# Editing a minibinder against NADPH-dependent 7-cyano-7-deazaguanine reductase

A phenylalanine sits beside two lysines on a helix of bacterial NADPH-dependent 7-cyano-7-deazaguanine reductase, offering a greasy ring edged with positive charge. Our 67-residue helical minibinder starts out lying across it. Every structure and every effect on binding here is a computational judgment, not a measurement.

Target sequence: MQTSDLTLLGHSENRLPKSPDEAKLETFPNCRPGRKFWITLDCPEFSSLCPVTGQPDTAHIVIRYVPGERCVETKSLKFYMASYRNLPAFNEEIVNRVLDDLVAAMDPVEITVSGKFGARGGIQLTCEASHPEA

Starting binder: GESYLTYDEQYDILDAAWDYLSRRFPLGEDPEERHRMENLFMDRLYEVLENGEDWTPEDFIEWLENQ

The two are predicted to dock like this:
């Protein structure tokens, strides 16, 4: 009798996520809560799929934040960012989603997510989203 | 199998593979070829995980070099 269900919770936790819905952003305690300092996370090889053409969209994503009680763990962030690689999504949607997910995960004092996306038809999109909103 | 790659081992493998791909298949030069190579790597990694194999980062890099 074939009974293997490879979608068991344990298997999910032991595998790289295939989409950001499957990814878990992990956090660790900030050793200096109350001290205002900036952390910059540079993600120069981000990619996703154009929802119109299905071709890879490339971007340079920069995350800049002041931590509250927790900092995002960079291994999990790397997996989370890589999980977009086969996601059809508009560039503006990606920037806002990354912002929302990071806010939900670590509740920073301030955070900005910016993206500089590869040119399409000679136009290069730059998008930025912040929390809290200015 | 009896053993499979831990989360930390998968991270080390991903890190090594992306480092290799960044040098050999730069995203800015040919995004479609880079994407294809990423898919080859990810498919192989999932296969290794499903089979319970115990590959090192070096094993994956060697495998990628022969694709």

That ring is the target's Phe79, and the lysines are Lys75 and Lys78. The binder's first helix covers them and reaches target Glu45, while its second runs from target Pro56 and Arg85 to the loop around target Leu16. All edits are to the binder.

## Val22, Leu31 and Trp38

Valine in place of Ser22, leucine in place of Pro31 and tryptophan in place of Glu38 give far looser predicted binding than the starting design. Originally, Ser22 hydrogen-bonds to target Glu45, Pro31 rests on target Thr58 and Glu38 pairs with target Arg85. Neither valine nor tryptophan can reproduce those polar bonds, though without a reliable pose that explanation is an inference.

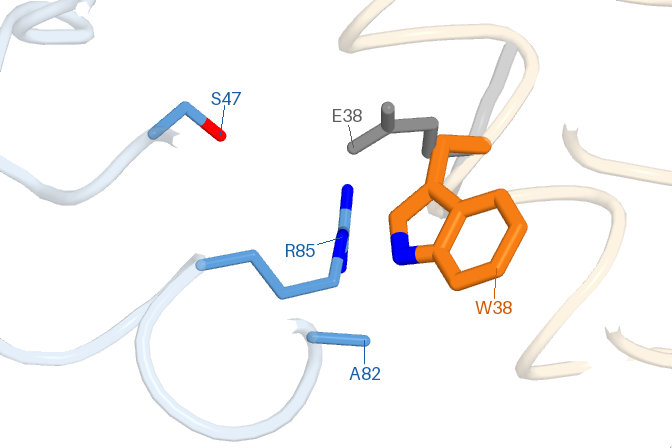
Tryptophan in place of Glu38, overlaid on the earlier pose near target Ser47, Ala82 and Arg85, with the old side chain gray, the new orange and target residues blue. The close-ups each come from a single predicted structure, whose polar contacts are dashed; the discussion ignores those that don't recur across predictions.

## Lys31, Thr32 and Tyr39

For lysine in place of Pro31, threonine in place of Glu32 and tyrosine in place of Asn39, the prediction is greatly reduced binding. The original second-helix residues touch target Thr58 and Pro56, with Asn39 hydrogen-bonding to target Arg85 and Asn86. Tyrosine may be too bulky for that role, but the candidate cannot be placed with confidence.

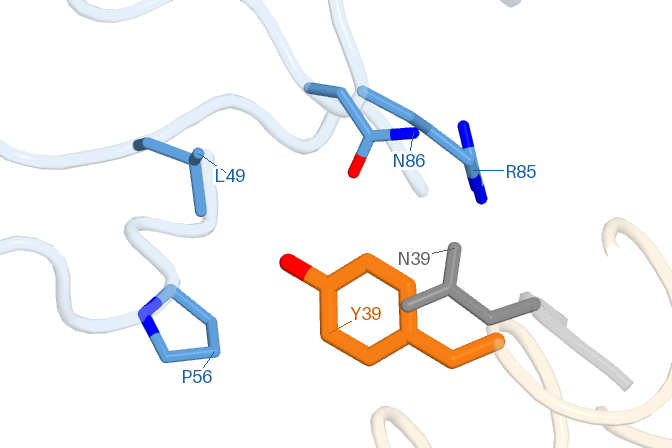
Tyrosine in place of Asn39, near target Leu49, Pro56, Arg85 and Asn86.

## Thr8 and Ser35

The candidate with threonine in place of Asp8 and serine in place of His35 is expected to bind far more weakly. Asp8 ordinarily pairs with target Lys75, while His35 lies against target Pro56 and hydrogen-bonds to target Arg85 and Asn86. No dependable pose emerges; serine is plausibly too small to fill the histidine's space.

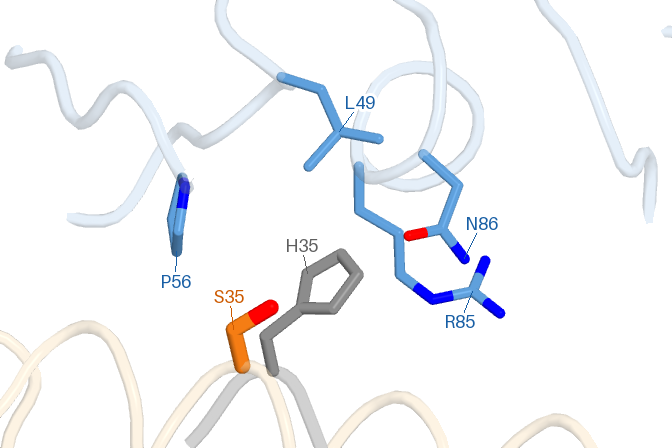
Serine in place of His35, near target Pro56, Arg85 and Asn86.

## Trp4 and Lys45

With tryptophan in place of Tyr4 and lysine in place of Leu45, the computed result is a large loss. Tyr4, in a loop, has no steady partner, whereas Leu45 meets target Leu16 from the second helix. A charge probably suits that hydrophobic contact poorly, although the new arrangement is uncertain.

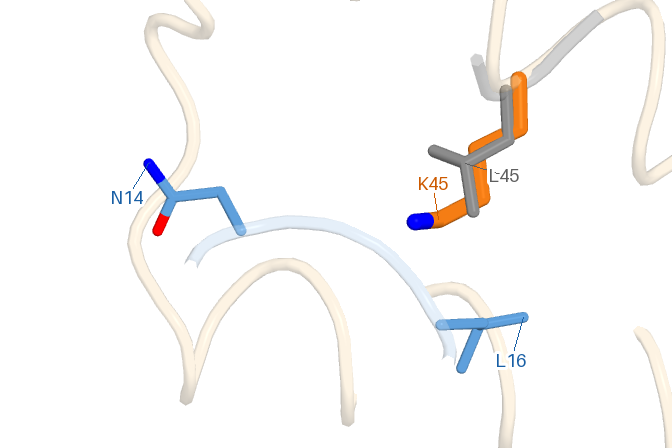
Lysine in place of Leu45, beside target Asn14 and Leu16.

## Ser8 and Phe14

Serine in place of Asp8 and phenylalanine in place of Leu14 give tighter predicted binding, and this becomes the working design. From the first helix, Leu14 touches target Lys78 and Phe79; the larger ring keeps both and reaches target Leu16 and Ala82. Elsewhere, binder Gln10 gains contact with target Leu16, binder Trp18 with target Arg85, and the backbone of binder Leu27 with target Glu45. Ser8 gives up the salt bridge to target Lys75, so fuller packing seems the likelier explanation, though neither edit is tested alone.

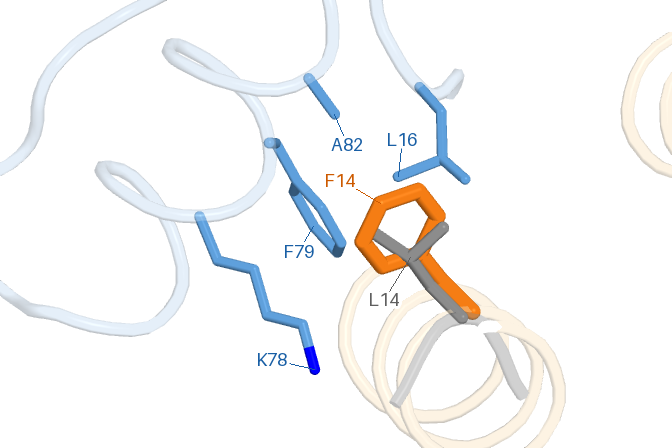
Phenylalanine in place of Leu14, among target Leu16, Lys78, Phe79 and Ala82.

## Val14, Arg15 and Met38

For valine in place of Phe14, arginine in place of Asp15 and methionine in place of Glu38, the prediction is sharply reduced binding. With no trustworthy pose, we can only reason from the old contacts. Valine removes the ring, arginine puts positive charge where Asp15 pairs with target Lys78, and methionine removes an acid beside target Arg85.

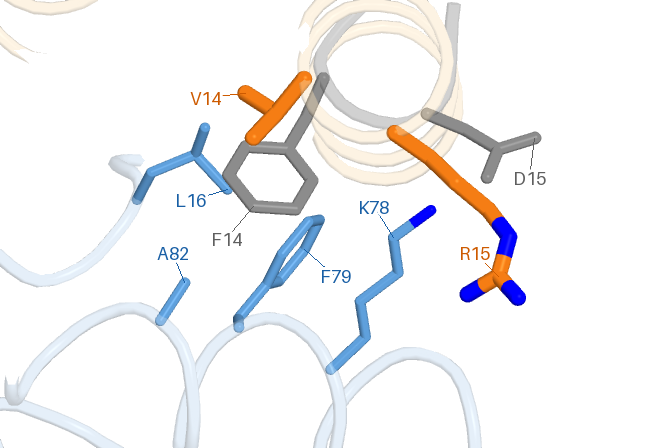
Valine in place of Phe14 and arginine in place of Asp15, overlaid on the earlier pose near target Leu16, Lys78, Phe79 and Ala82.

## Asn27, Asn34 and Val46

The candidate with asparagine in place of both Leu27 and Arg34, and valine in place of Tyr46, is expected to bind much more weakly. In the working design, Leu27 covers target Glu45, Ser47 and Thr58, Arg34 pairs with that glutamate, and Tyr46 lies along target Arg15 and Lys18. Both ends of the interface may suffer, but the placement is unresolved.

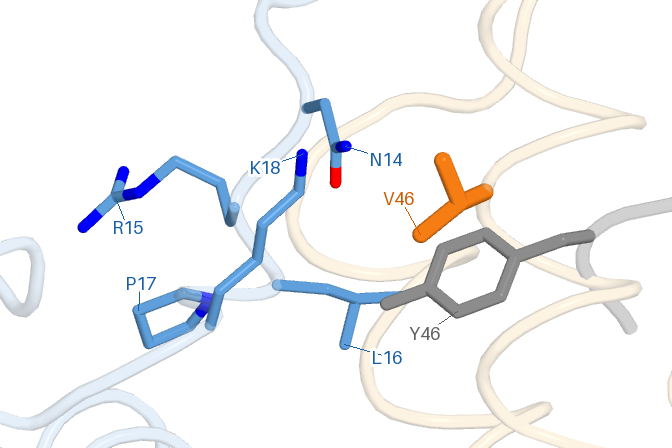
Valine in place of Tyr46, beside the target stretch from Asn14 to Lys18.

## Glu12, Ala22 and Gly27

With glutamate in place of Asp12, alanine in place of Ser22 and glycine in place of Leu27, the computed result is a loss. Position 12 has no steady contact either way. Ala22 only grazes target Glu45, without the hydrogen bond, Gly27 loses the loop's packing, and binder Pro31 leaves target Thr58. Thinner coverage of this patch probably explains the decline.

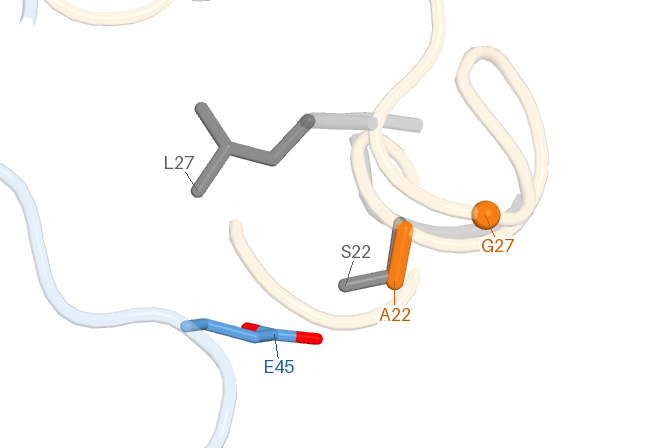
Glycine in place of Leu27 and alanine in place of Ser22 near target Glu45, with the old binder overlaid on the new pose.

## Asp8, Asp50 and Val61

Aspartate in place of both Ser8 and Glu50, with valine in place of Ile61, gives tighter predicted binding, and all three edits carry forward. Asp50 keeps the salt bridge to target Arg15, while position 8 and third-helix position 61 have no stable target contact before or after. The contacts do not explain this gain.

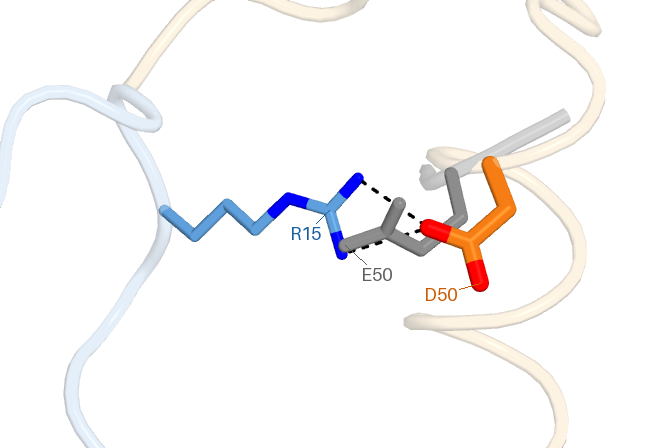
Aspartate in place of Glu50, beside target Arg15.

## Asp46, Gln49 and Glu50

For aspartate in place of Tyr46, glutamine in place of Leu49 and glutamate in place of Asp50, the prediction is enhanced binding, making this the working design. Asp46 trades the tyrosine's packing and its hydrogen bond to the target Leu16 backbone for a salt bridge with target Lys18. Gln49 exchanges packing against target Arg15 for a hydrogen bond to the target Asn14 backbone, and Glu50 still pairs with that arginine.

Polar partners seem to suit this basic loop, but the first helix also adjusts. Binder Tyr7 moves from target Arg15 to Lys75 and Phe79, binder Asp8 regains its salt bridge, and binder Gln10 and Tyr11 each lose a contact with target Leu16.

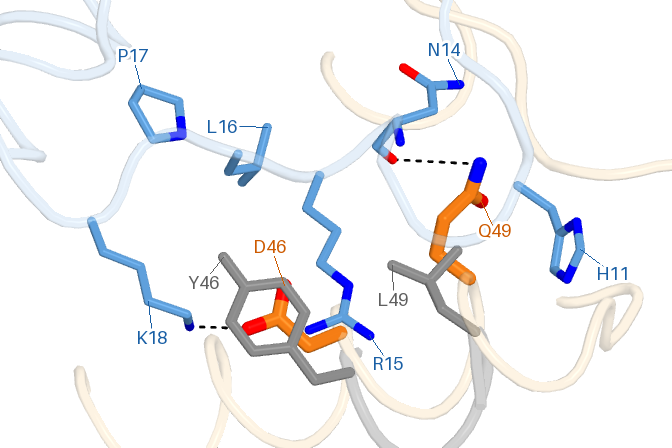
Aspartate in place of Tyr46 and glutamine in place of Leu49, near target Asn14, Arg15, Leu16 and Lys18.

## Arg4, Phe35 and Phe45

The candidate with arginine in place of Tyr4 and phenylalanine in place of both His35 and Leu45 is expected to bind far more weakly. Phenylalanine cannot supply the histidine's hydrogen bond to target Asn86, and at position 45 it might crowd target Leu16. Tyr4 has no lasting contact to lose. The pose is too uncertain to check these ideas.

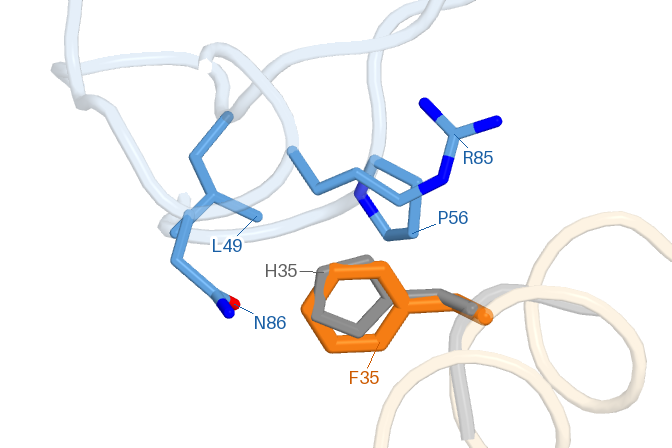
Phenylalanine in place of His35, near target Pro56, Arg85 and Asn86.

## Phe11, Leu14 and Leu49

With phenylalanine in place of Tyr11 and leucine in place of both Phe14 and Gln49, the computed result is a heavy loss. Phe11 retains the packing against target Lys75, Lys78 and Phe79, but Leu14 falls short of target Leu16 and Ala82. Leu49 leans on target Arg15 and Leu16 instead of bonding to Asn14. Binder Gln10 also loses its bond to that asparagine, and binder Asp15 its bridge to target Lys78, so the damage is probably shared.

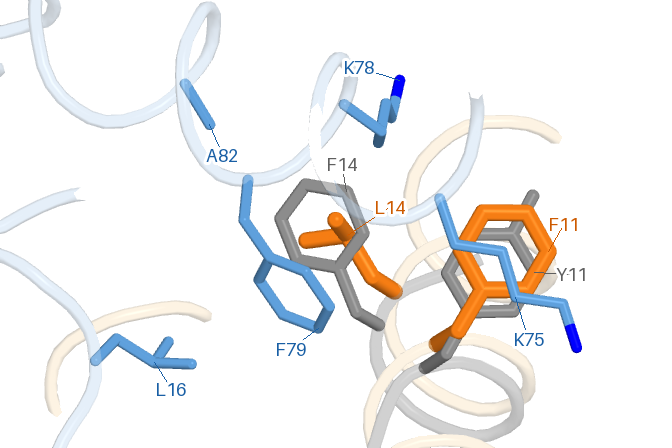
Phenylalanine in place of Tyr11 and leucine in place of Phe14, among target Leu16, Lys75, Lys78, Phe79 and Ala82.

## Asn22 and Arg49

Asparagine in place of Ser22 and arginine in place of Gln49 give far looser predicted binding. Their hydrogen bonds, to target Glu45 and Asn14 respectively, give way to simple packing. Arg49 also brings positive charge close to target Arg15, which likely adds repulsion.

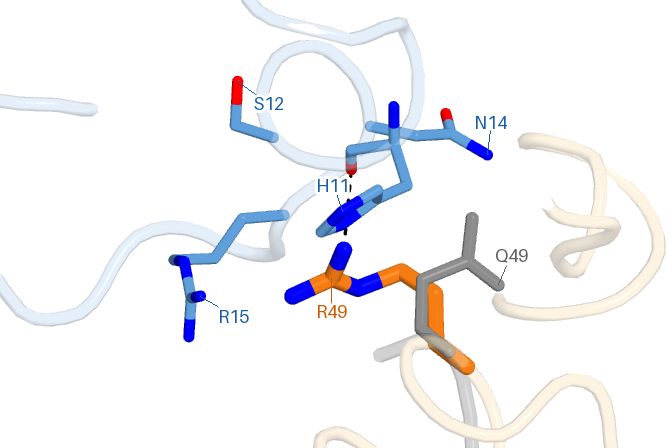
Arginine in place of Gln49, near target His11, Ser12, Asn14 and Arg15.

## Tyr22 and Asp50

For tyrosine in place of Ser22 and aspartate in place of Glu50, the prediction is reduced binding. Tyr22 touches target Glu45 without hydrogen-bonding, perhaps because its hydroxyl sits too far out, while Asp50 keeps target Arg15. Contacts also shuffle at target Lys75, where binder Asp12 and Asp15 take over from Tyr7 and Asp8.

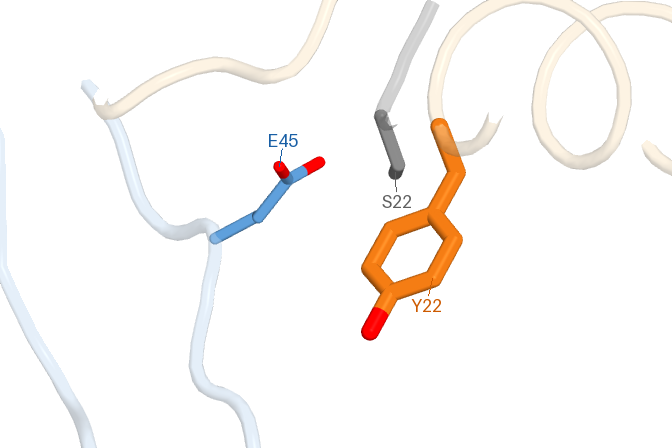
Tyrosine in place of Ser22, beside target Glu45.

## Val8, Gln42 and Gln50

The candidate with valine in place of Asp8 and glutamine in place of both Met42 and Glu50 is expected to bind much more weakly. Salt bridges to target Lys75 and Arg15 disappear. Met42 packs against target Leu16 and Arg85, whereas Gln42 touches target Lys18 and hydrogen-bonds to Arg85, apparently too little compensation.

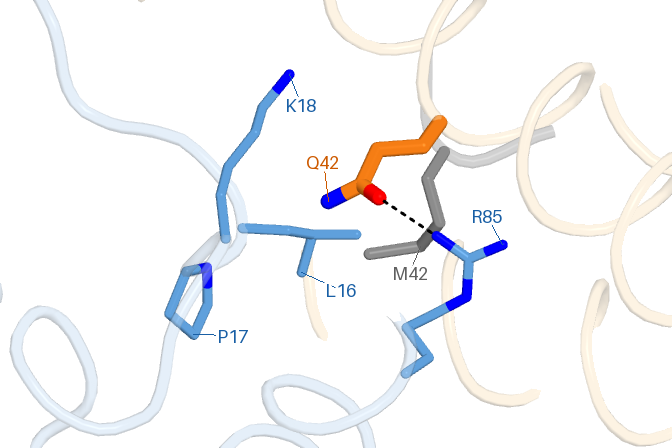
Glutamine in place of Met42, near target Leu16, Pro17, Lys18 and Arg85.

## Ser14, Gly27 and Asp50

With serine in place of Phe14, glycine in place of Leu27 and aspartate in place of Glu50, the computed result is a loss. Ser14 merely brushes target Leu16 and Phe79, and Gly27 lets go of target Glu45 and Thr58. Asp50 retains its salt bridge, so lost packing is the likelier cause.

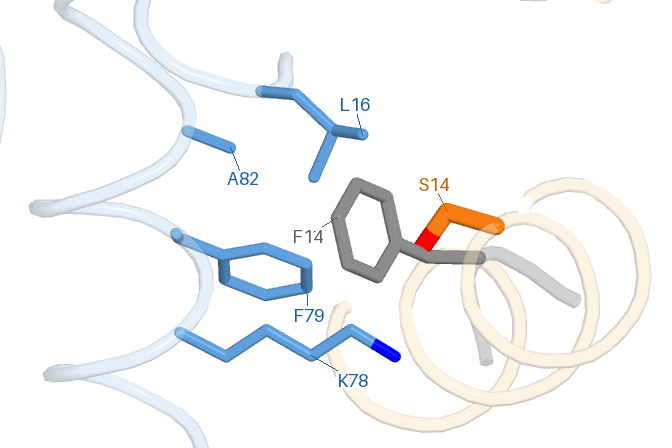
Serine in place of Phe14, among target Leu16, Lys78, Phe79 and Ala82.

## The resulting design and what the target wants

The best design overall carries phenylalanine in place of Leu14, aspartate in place of Tyr46, glutamine in place of Leu49 and valine in place of Ile61. It is predicted to bind far better than the start, through a confidently modelled interface.

Final binder: GESYLTYDEQYDIFDAAWDYLSRRFPLGEDPEERHRMENLFMDRLDEVQENGEDWTPEDFVEWLENQ

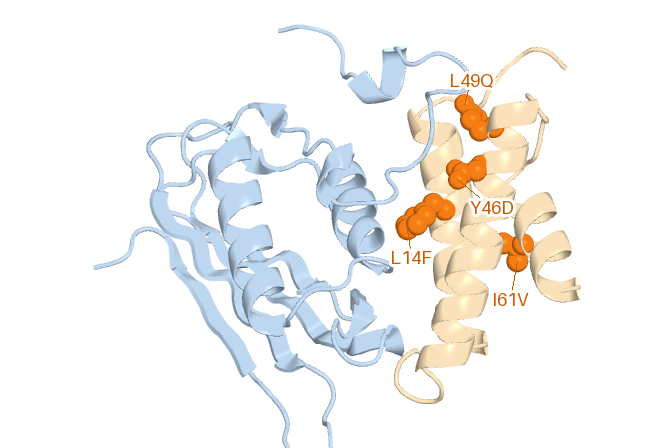
The whole final complex, with the target pale blue, the binder pale orange and side chains that differ from the start as orange spheres.

The predictions favor a hydrophobic center: an aromatic ring at binder position 14 spanning target Leu16, Phe79 and Ala82, supported by binder Tyr11, Met42 and Leu45. Around it they favor acids at binder positions 8, 15, 46 and 50, facing target Lys75, Lys78, Lys18 and Arg15 respectively. Either acid makes the bridge at position 50.

They also favor well-placed hydrogen bonds, from binder Gln49 to the target Asn14 backbone and from binder His35 and Asn39 to target Asn86. Target Glu45 appears best served by the binder's small Ser22 hydroxyl, positive Arg34 and hydrophobic Leu27.

Candidates fare worse in the predictions when they shrink position 14 or 27, replace Ser22 or His35, or aim positive charge at target Arg15 or Lys78. Because the edits always come in groups, each single-position preference remains an inference.